Refining a minibinder against a DUF306 protein from Nonlabens

The target is a DUF306 domain-containing protein from the bacterium Nonlabens, and the sequence used here may be just one domain of it. The site is a helical stretch near the start of the chain, together with neighboring loops and a strand.

Target sequence: MKTFVSIFLVGFLLISLNSCDETRQVLNTGSRVELNGSYNVTQLNGTTVNNNQTINFNGLGKTVSGNAGCNTYNASFTIETYQLTIGDVALTRKSCPDMKAENDFLAALDKVTSYQKTDGTLNLLDANNNIVIKAAAAN

The starting design is a helical minibinder of 66 residues: DEIRELAITFTRLEQLFLLAPESEKNRIYMNMRAIIEYFRNSSDPRYRRIADIMEMRLMIVLALDN

The two are predicted to dock like this:
């Protein structure tokens, strides 16, 4: 047996002892890293929008933040078994002439329970697997 | 620190990939790819070297699976 292969096999065996809770935590961390990044919102509830709304996931810090249209927002988030939960949203308290875009975004964000990420596109889904927010990766 | 946390996570994902049912393997693979891209997209050459090492390890894991 080559020493390189033996070291790999022994290392693999010594590391293989995971509990169900540890395995779940590892998968949750990987999913948070998958979410990590900055995104520009392009659709709300299937309707194309250009409201300068952003979503910034910090996968390691477990926070989500951005511009909701008028105000900035921040919240915690968790991933559990591929389910995304966004916590209570804190907002700045600006008043703008048109608050509809912000209200629509925050209402959509409140429905989010899961995500899909494909080729730089982030889809946030509600409990019925409807895409409520579509966003493109920002540069 | 973040390098240590993600390196540990990646090593655990290697093990999970080899042990997981076929229906879960693609999700685990995508998580491993996401960590590699996190390091790959850094301006720090040390992070990009870590991405290269992780890429090589992923190739080995895929070879061991088939």
């Amino acid at each position: 047996m080559k020493t390189f292969v033996s070291i790999f096999l022994v290392g693999f065996l010594l590391i293989s002892l995971n509990s169900c809770d540890e395995t779940r935590q590892v998968l949750n961390t990987g999913s948070r890293v998958e979410l990590n990044g900055s995104y520009n919102v392009t659709q709300l509830n299937g309707t194309t929008v250009n409201n300068n709304q952003t979503i910034n996931f910090n996968g390691l810090g477990k926070t989500v933040s951005g511009n909701a249209g008028c105000n900035t927002y921040n919240a915690s988030f968790t991933i559990e078994t591929y389910q995304l939960t966004i916590g209570d949203v804190a907002l700045t308290r600006k008043s703008c002439p048109d608050m509809k875009a912000e209200n629509d975004f925050l209402a959509a964000l409140d429905k989010v329970t899961s995500y899909q990420k494909t080729d730089g596109t982030l889809n946030l889904l509600d409990a019925n697997n409807n895409i409520v927010i579509k966003a493109a990766a920002a540069n | 620190d973040e390098i240590r946390e993600l390196a540990i996570t990646f090593t655990r994902l290697e093990q999970l990939f080899l042990l997981a049912p076929e229906s879960e393997k693609n999700r685990i693979y995508m998580n491993m790819r996401a960590i590699i891209e996190y390091f790959r997209n850094s301006s720090d050459p040390r992070y990009r070297r870590i991405a290269d090492i992780m890429e090589m390890r992923l190739m080995i894991v895929l070879a061991l699976d088939n």

The helical part of the site runs from the target's Glu22 to Glu34, with Asn36, Leu60 and Tyr82 in loops and Tyr115 in a strand. All structures here are models, and every effect on binding is a computed estimate that no experiment has checked.

Each mutant is made from the best design so far, called the template, and is compared with it. The first template is the starting design, which the model cannot place on the target with confidence.

Mutant 1. Leu6, in the binder's first helix, is changed to Ile, moving the side chain's branch closer to the backbone. With no reliable pose for the template, Leu6 has no known partners. The mutant is predicted to bind worse. It also lacks a dependable pose, so contacts cannot explain the difference, and Leu6 stays.

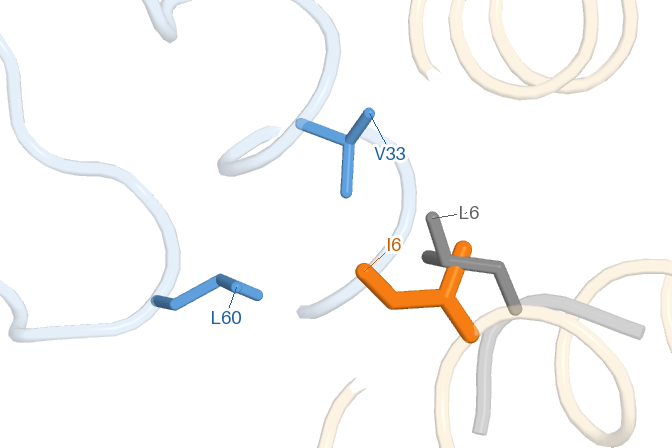
Leu6 to Ile near the target's Val33 and Leu60, with the old side chain gray, the new one orange and target residues blue. Only one of the repeated predictions is pictured each time, with dashes for its possible hydrogen bonds; the text counts only contacts that most of the models share.

Mutant 2. Two replacements come together, Arg12 to Lys in the first helix and Met30 to Gln in the second. Neither old residue has contacts that can be trusted. Predicted binding is stronger, and a defined pose emerges. Lys12 lies against the target's Glu22 and Val26 and forms a salt bridge with Glu22, while Gln30 only grazes the target's Glu34. Lysine plausibly suits this spot because its hydrocarbon stem can cover a valine while its charged tip meets a glutamate. Still, the credit belongs to the pair, and both enter the template.

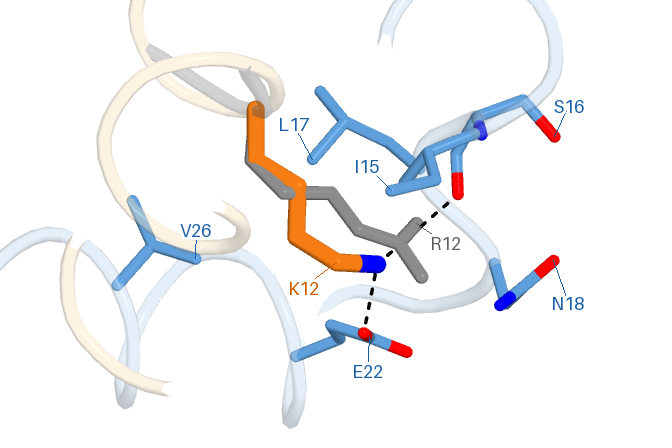
Arg12 to Lys, with the old binder overlaid on the new pose, near target residues including Glu22 and Val26.

Mutant 3. In the first helix, Leu13 becomes Trp and Leu16 becomes Ile. Leu13 rests on the target's Val26, and Leu16 on its Thr23 and Leu27. By the model, this mutant is far less likely to bind, and its placement becomes uncertain. The large indole may crowd the target helix, or isoleucine may fit poorly where leucine lay, but the two effects cannot be separated. Both leucines are kept.

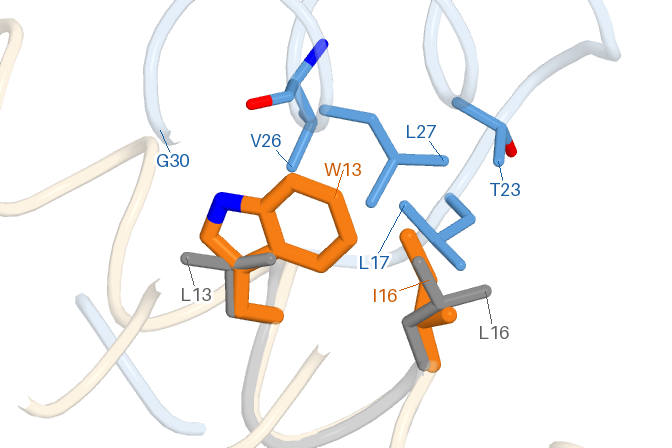
Leu13 to Trp and Leu16 to Ile, overlaid on the template's pose, near the target's Thr23, Val26 and Leu27.

Mutant 4. The replacements are Lys12 to Ile and Arg49 to Ile. Lys12 touches the target's Val26 and pairs with its Glu22, whereas Arg49, in the third helix, has no lasting contact with the target. Predicted binding is much weaker, with no reliable pose. Removing the positive charge opposite Glu22 could matter, but so could an effect of Ile49 on the binder's own fold. Neither is adopted.

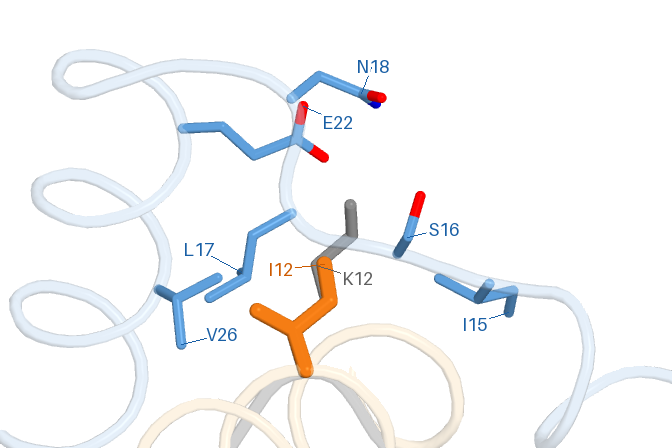
Lys12 to Ile, overlaid on the template's pose, near target residues including Glu22 and Val26.

Mutant 5. The binder's Leu13, which sits against the target's Val26, is changed to Ile on its own. This is predicted to impair binding, and the model no longer settles on a pose. The two side chains are equally large and similarly hydrophobic, so shape is the likely issue: isoleucine branches next to the backbone and is somewhat less favorable in a helix. Leu13 remains.

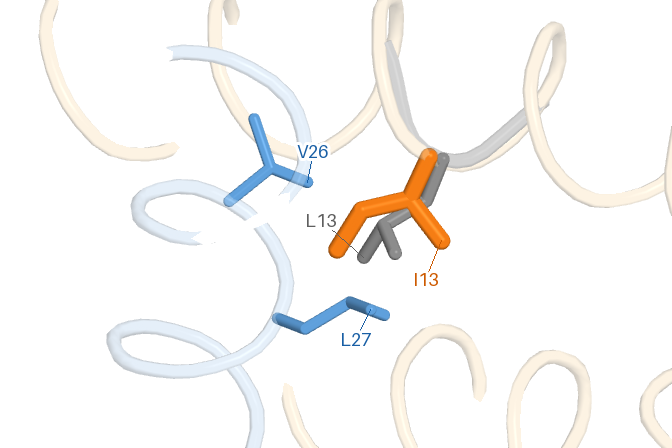
Leu13 to Ile, overlaid on the template's pose, beside the target's Val26 and Leu27.

Mutant 6. Gln15 to Leu in the first helix is combined with Arg27 to Val in the second. Gln15 hydrogen bonds to the backbone of the target's Ile15 and touches its Ser16. Arg27 hydrogen bonds to the target's Ser31 and leans on its Tyr82. The combination is expected to reduce affinity, and it leaves the pose in doubt. Neither new side chain can form hydrogen bonds, which may explain the loss, though either position could be responsible. The template is unchanged.

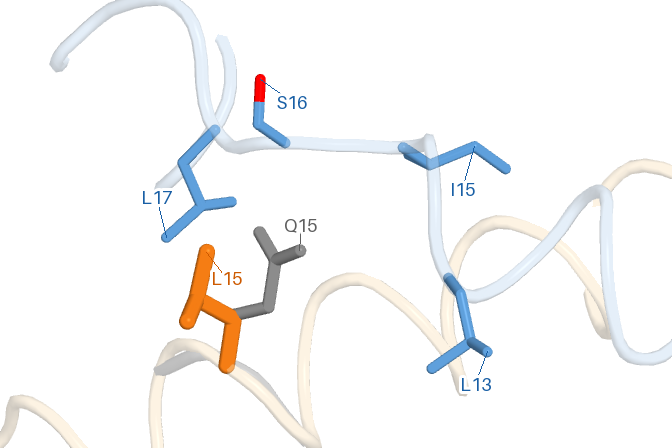
Gln15 to Leu, overlaid on the template's pose, near target residues including Ile15 and Ser16.

Mutant 7. Asn31, in the binder's second helix, lies over the target's Gly30 and is changed to Leu. The mutant is predicted to bind far better. Leu31 still covers Gly30 and also reaches the target's Leu27. Glycine has no side chain, so it leaves a hollow on a helix surface that a nonpolar group can fill. Leucine probably does so without the cost of burying a polar amide, and it favors a helix more than asparagine does. Leu31 is carried forward.

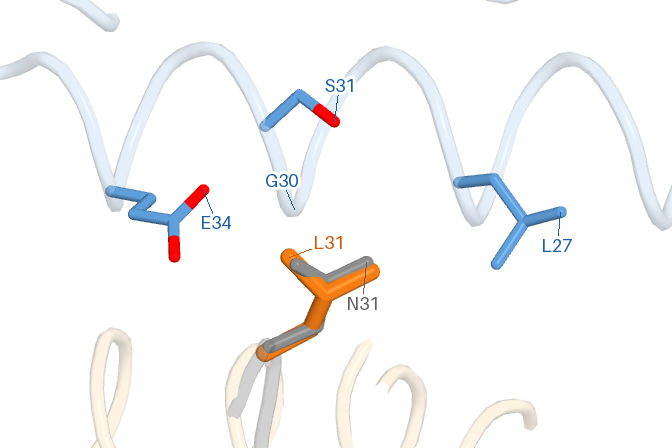
Asn31 to Leu among the target's Leu27, Gly30, Ser31 and Glu34.

Mutant 8. Farther along the second helix, Ala34 becomes Lys and Tyr38 becomes Leu. Ala34 sits against the target's Val33 and Glu34, while Tyr38 spans its Val33, Asn36 and Leu60. Predicted binding is far weaker, and the binder has no convincing placement. Lysine might seem a natural partner for the glutamate, but there may be little room where alanine fitted. Leucine also gives up the broad face of an aromatic ring. Either could account for the drop, and both are discarded.

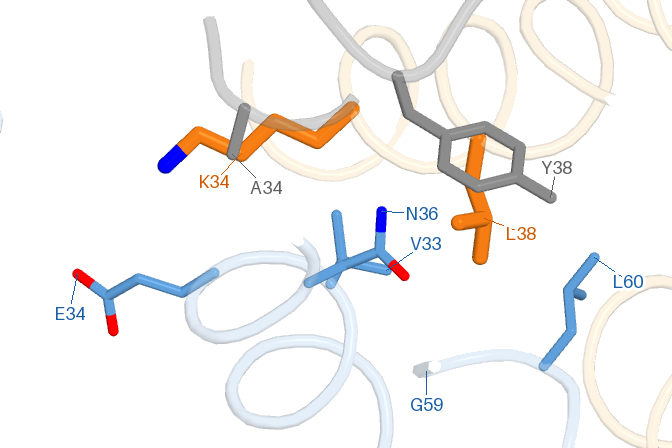
Tyr38 to Leu and Ala34 to Lys near the target's Val33, Glu34, Asn36 and Leu60.

Mutant 9. Thr9 in the first helix, which presses on the target's Thr29, is changed to Ser. This is expected to reduce affinity sharply. Ser9 only brushes the target's Val26 and Thr29. Serine keeps the hydroxyl but lacks threonine's methyl group, suggesting that nonpolar bulk is what counts here. The template keeps Thr9.

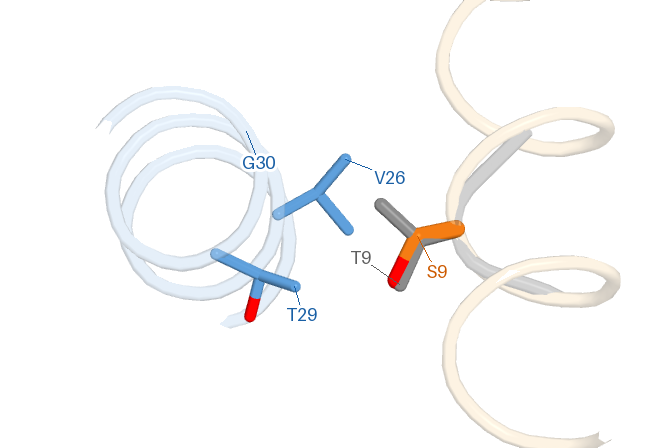
Thr9 to Ser facing the target's Val26, Thr29 and Gly30.

Mutant 10. Glu2 to Arg is paired with Tyr38 to Phe. Glu2, at the start of the first helix, touches the target's Leu60, and Tyr38 contacts its Val33, Asn36 and Leu60. The model rates this mutant less likely to bind. Both new residues keep the same partners, so the contacts do not reveal why. The missing tyrosine hydroxyl or the reversed charge could be responsible, and neither replacement is retained.

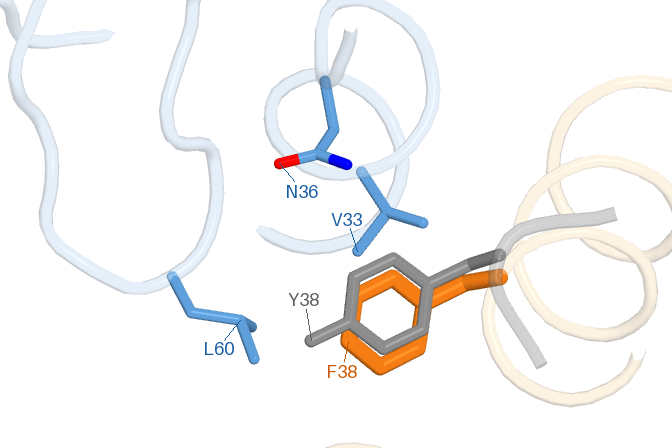
Tyr38 to Phe beside the target's Val33, Asn36 and Leu60.

Mutant 11. Neighbors in the first helix change together, Ile8 to Arg and Thr9 to Val. Ile8 makes no consistent target contact, and Thr9 rests on the target's Thr29. The pair is predicted to improve binding. Val9 still meets Thr29, and Arg8 finds no steady partner. Valine has threonine's shape with a methyl in place of the hydroxyl, so a gain would agree with the preference for nonpolar bulk inferred from Ser9. Arg8 may also contribute, for instance by putting a charge on an exposed surface. Both join the template.

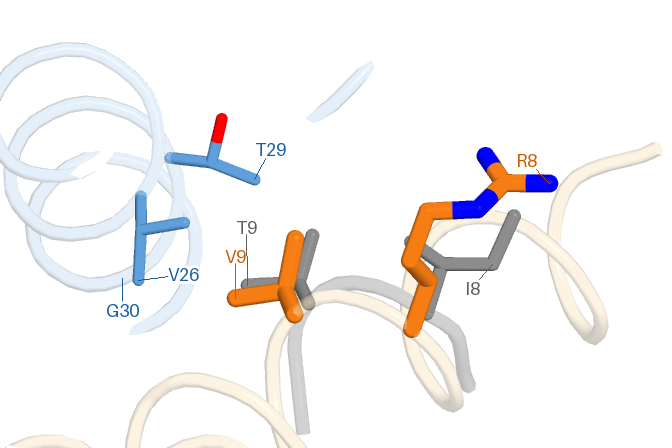
Thr9 to Val and Ile8 to Arg near the target's Val26, Thr29 and Gly30.

Mutant 12. The binder's Arg27 is changed to Lys. In the current template, this arginine hydrogen bonds to the target's Ser31 and Tyr115 and forms a salt bridge with its Glu34. Predicted binding is about the same. Lys27 keeps the salt bridge and lies against the target's Tyr82, but the hydrogen bonds to Ser31 and Tyr115 are gone. The binder's Ala34 also gains contact with the target's Val33. A long, positive side chain seems to matter more than those particular hydrogen bonds. With no clear gain, Arg27 stays.

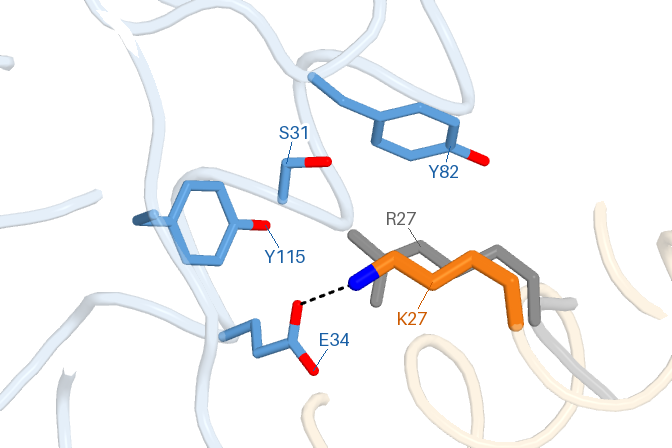
Arg27 to Lys among the target's Ser31, Glu34, Tyr82 and Tyr115.

Mutant 13. Leu13 to Ile is now combined with Arg27 to His. Leu13 contacts the target's Val26, and Arg27 engages its Ser31, Glu34 and Tyr115. This mutant is predicted to bind much worse. Ile13 still touches Val26, but His27 rests on the target's Tyr82 with neither the salt bridge nor the hydrogen bonds. Elsewhere, the binder's Leu31 loses the target's Leu27, which the binder's Leu16 picks up, and Ala34 gains the target's Val33. Histidine is shorter and mostly uncharged, so it is probably a poor partner for Glu34. However, Ile13 was already unfavorable alone and may share the blame. Both are dropped.

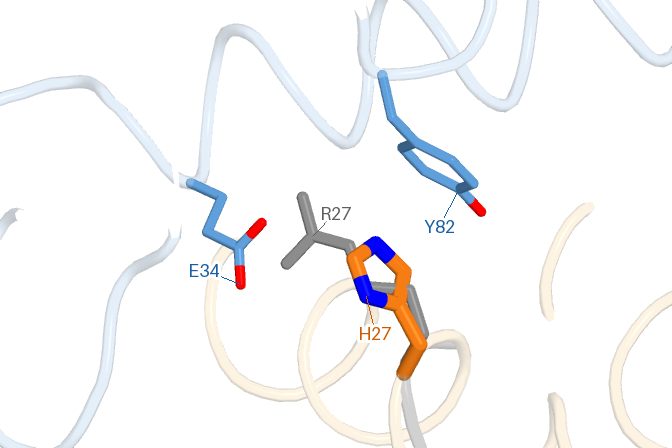
Arg27 to His, with the old binder overlaid on the new pose, near the target's Glu34 and Tyr82.

Mutant 14. The binder's Leu6, which now lies against the target's Leu60, is changed to Ala. The replacement is predicted to impair binding severely. Ala6 scarcely reaches Leu60, so a hydrophobic contact is mostly lost. Together with the earlier isoleucine, this suggests that position 6 needs both the size and the reach of leucine, which is retained.

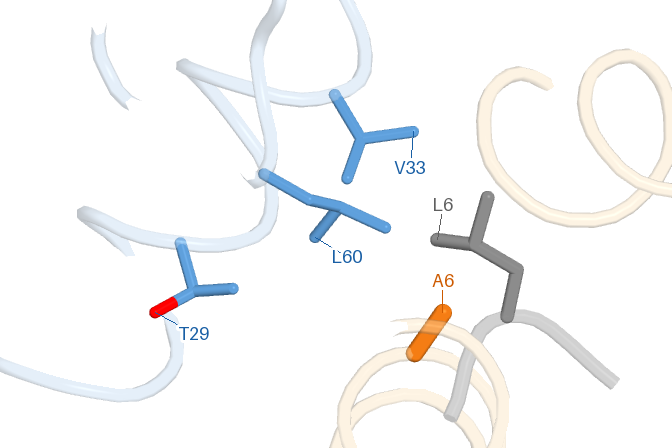
Leu6 to Ala near the target's Thr29, Val33 and Leu60.

Mutant 15. Leu16 in the first helix, resting on the target's Thr23, becomes Lys. Predicted binding is weaker. Lys16 keeps that contact and even adds a hydrogen bond to Thr23, but the binder shifts on the target. The new bond may not repay the cost of drawing a charged group away from water and disturbing the fit. The template keeps Leu16.

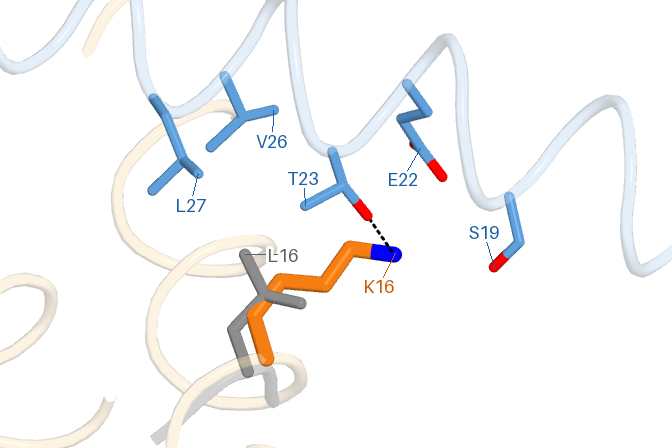
Leu16 to Lys near target residues including Glu22, Thr23, Val26 and Leu27.

Mutant 16. The binder's Leu31, which contacts the target's Leu27, Gly30 and Glu34, is changed to Ile. The model predicts worse binding. Ile31 touches only Gly30, having lost the residues one helical turn to either side. Hydrophobicity alone appears insufficient, and leucine's more distant fork probably spreads better across this hollow. Leu31 is kept.

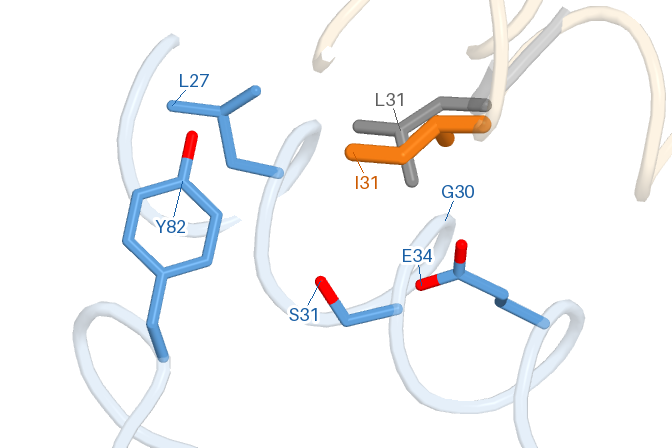
Leu31 to Ile near target residues including Leu27, Gly30 and Glu34.

Mutant 17. Glu5 in the first helix, which only skims the target's Thr29, becomes Tyr. Expected affinity is essentially unchanged. Tyr5 lies against Thr29 and hydrogen bonds to it, so additional contact does not always bring a predicted gain. This may be an edge position, where water offers much the same interactions. Glu5 stays.

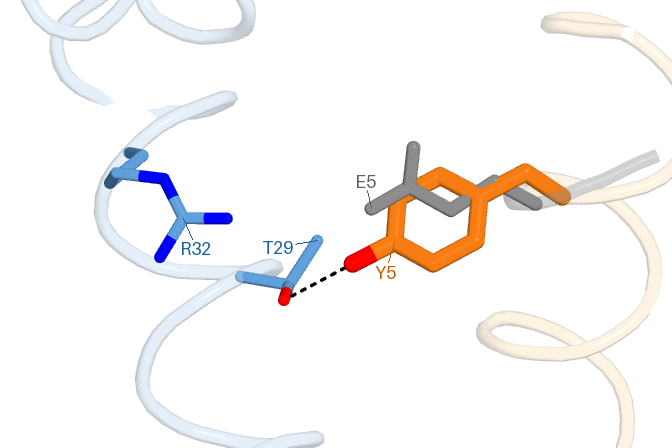
Glu5 to Tyr beside the target's Thr29 and Arg32.

Mutant 18. Lys12 to Ile is tried by itself. Lys12 lies along the target's Glu22 and Val26 and forms a salt bridge with Glu22. The mutant is predicted to bind about as well as the template. Ile12 touches both residues, and the binder's Arg8 takes over the salt bridge. This backup was absent in mutant 4, which may explain the different outcomes, although that mutant also carried Ile49 and lacked Leu31 and Val9. The template keeps Lys12.

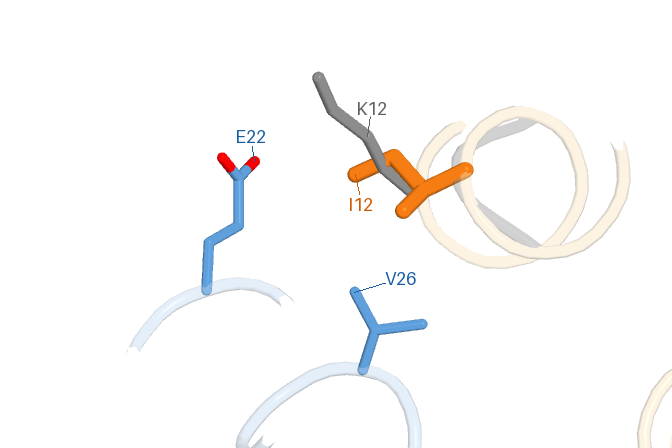
Lys12 to Ile against the target's Glu22 and Val26.

The best design overall is mutant 11, which carries Ile8 to Arg, Thr9 to Val, Arg12 to Lys, Met30 to Gln and Asn31 to Leu. It is predicted to bind far better than the starting design, and its interface is modeled with confidence.

Final sequence: DEIRELARVFTKLEQLFLLAPESEKNRIYQLMRAIIEYFRNSSDPRYRRIADIMEMRLMIVLALDN

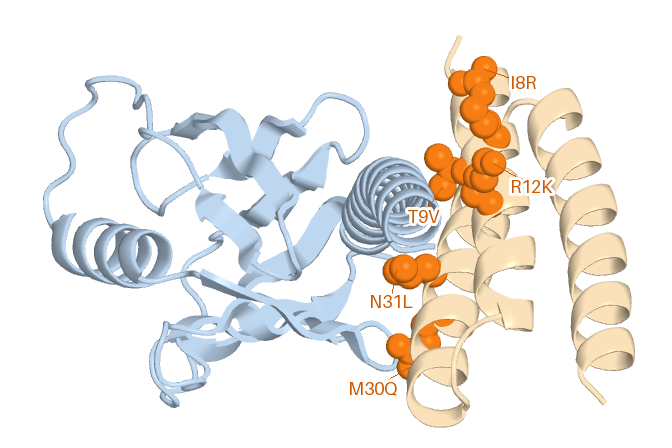
The final complex, with the target pale blue, the binder pale orange and side chains that differ from the start as orange spheres.

The predictions favor a binder that lays well-fitted nonpolar side chains from its first two helices along the target's helix and onto Leu60. The clearest case is Leu31 over the target's Leu27, Gly30 and Glu34. Leucine is also preferred at binder position 6 against Leu60, at 13 against Val26 and at 16 against Thr23. Position 9 appears to need a small branched residue, such as valine, against Thr29. Ala34, Ile35 and Tyr38 cover the target's Val33, Glu34, Asn36 and Leu60, and Glu2 also touches Leu60, though none of these was tested alone.

Around this core, the models favor positive charges facing the target's glutamates: arginine or lysine at binder position 27 for Glu34, and Lys12 for Glu22, with Arg8 apparently able to stand in. They argue against shrinking positions 6 or 9, putting lysine at 16, or treating isoleucine as interchangeable with leucine at 6, 13 or 31. A new hydrogen bond, as seen at positions 5 and 16, is not by itself a reason to expect stronger binding.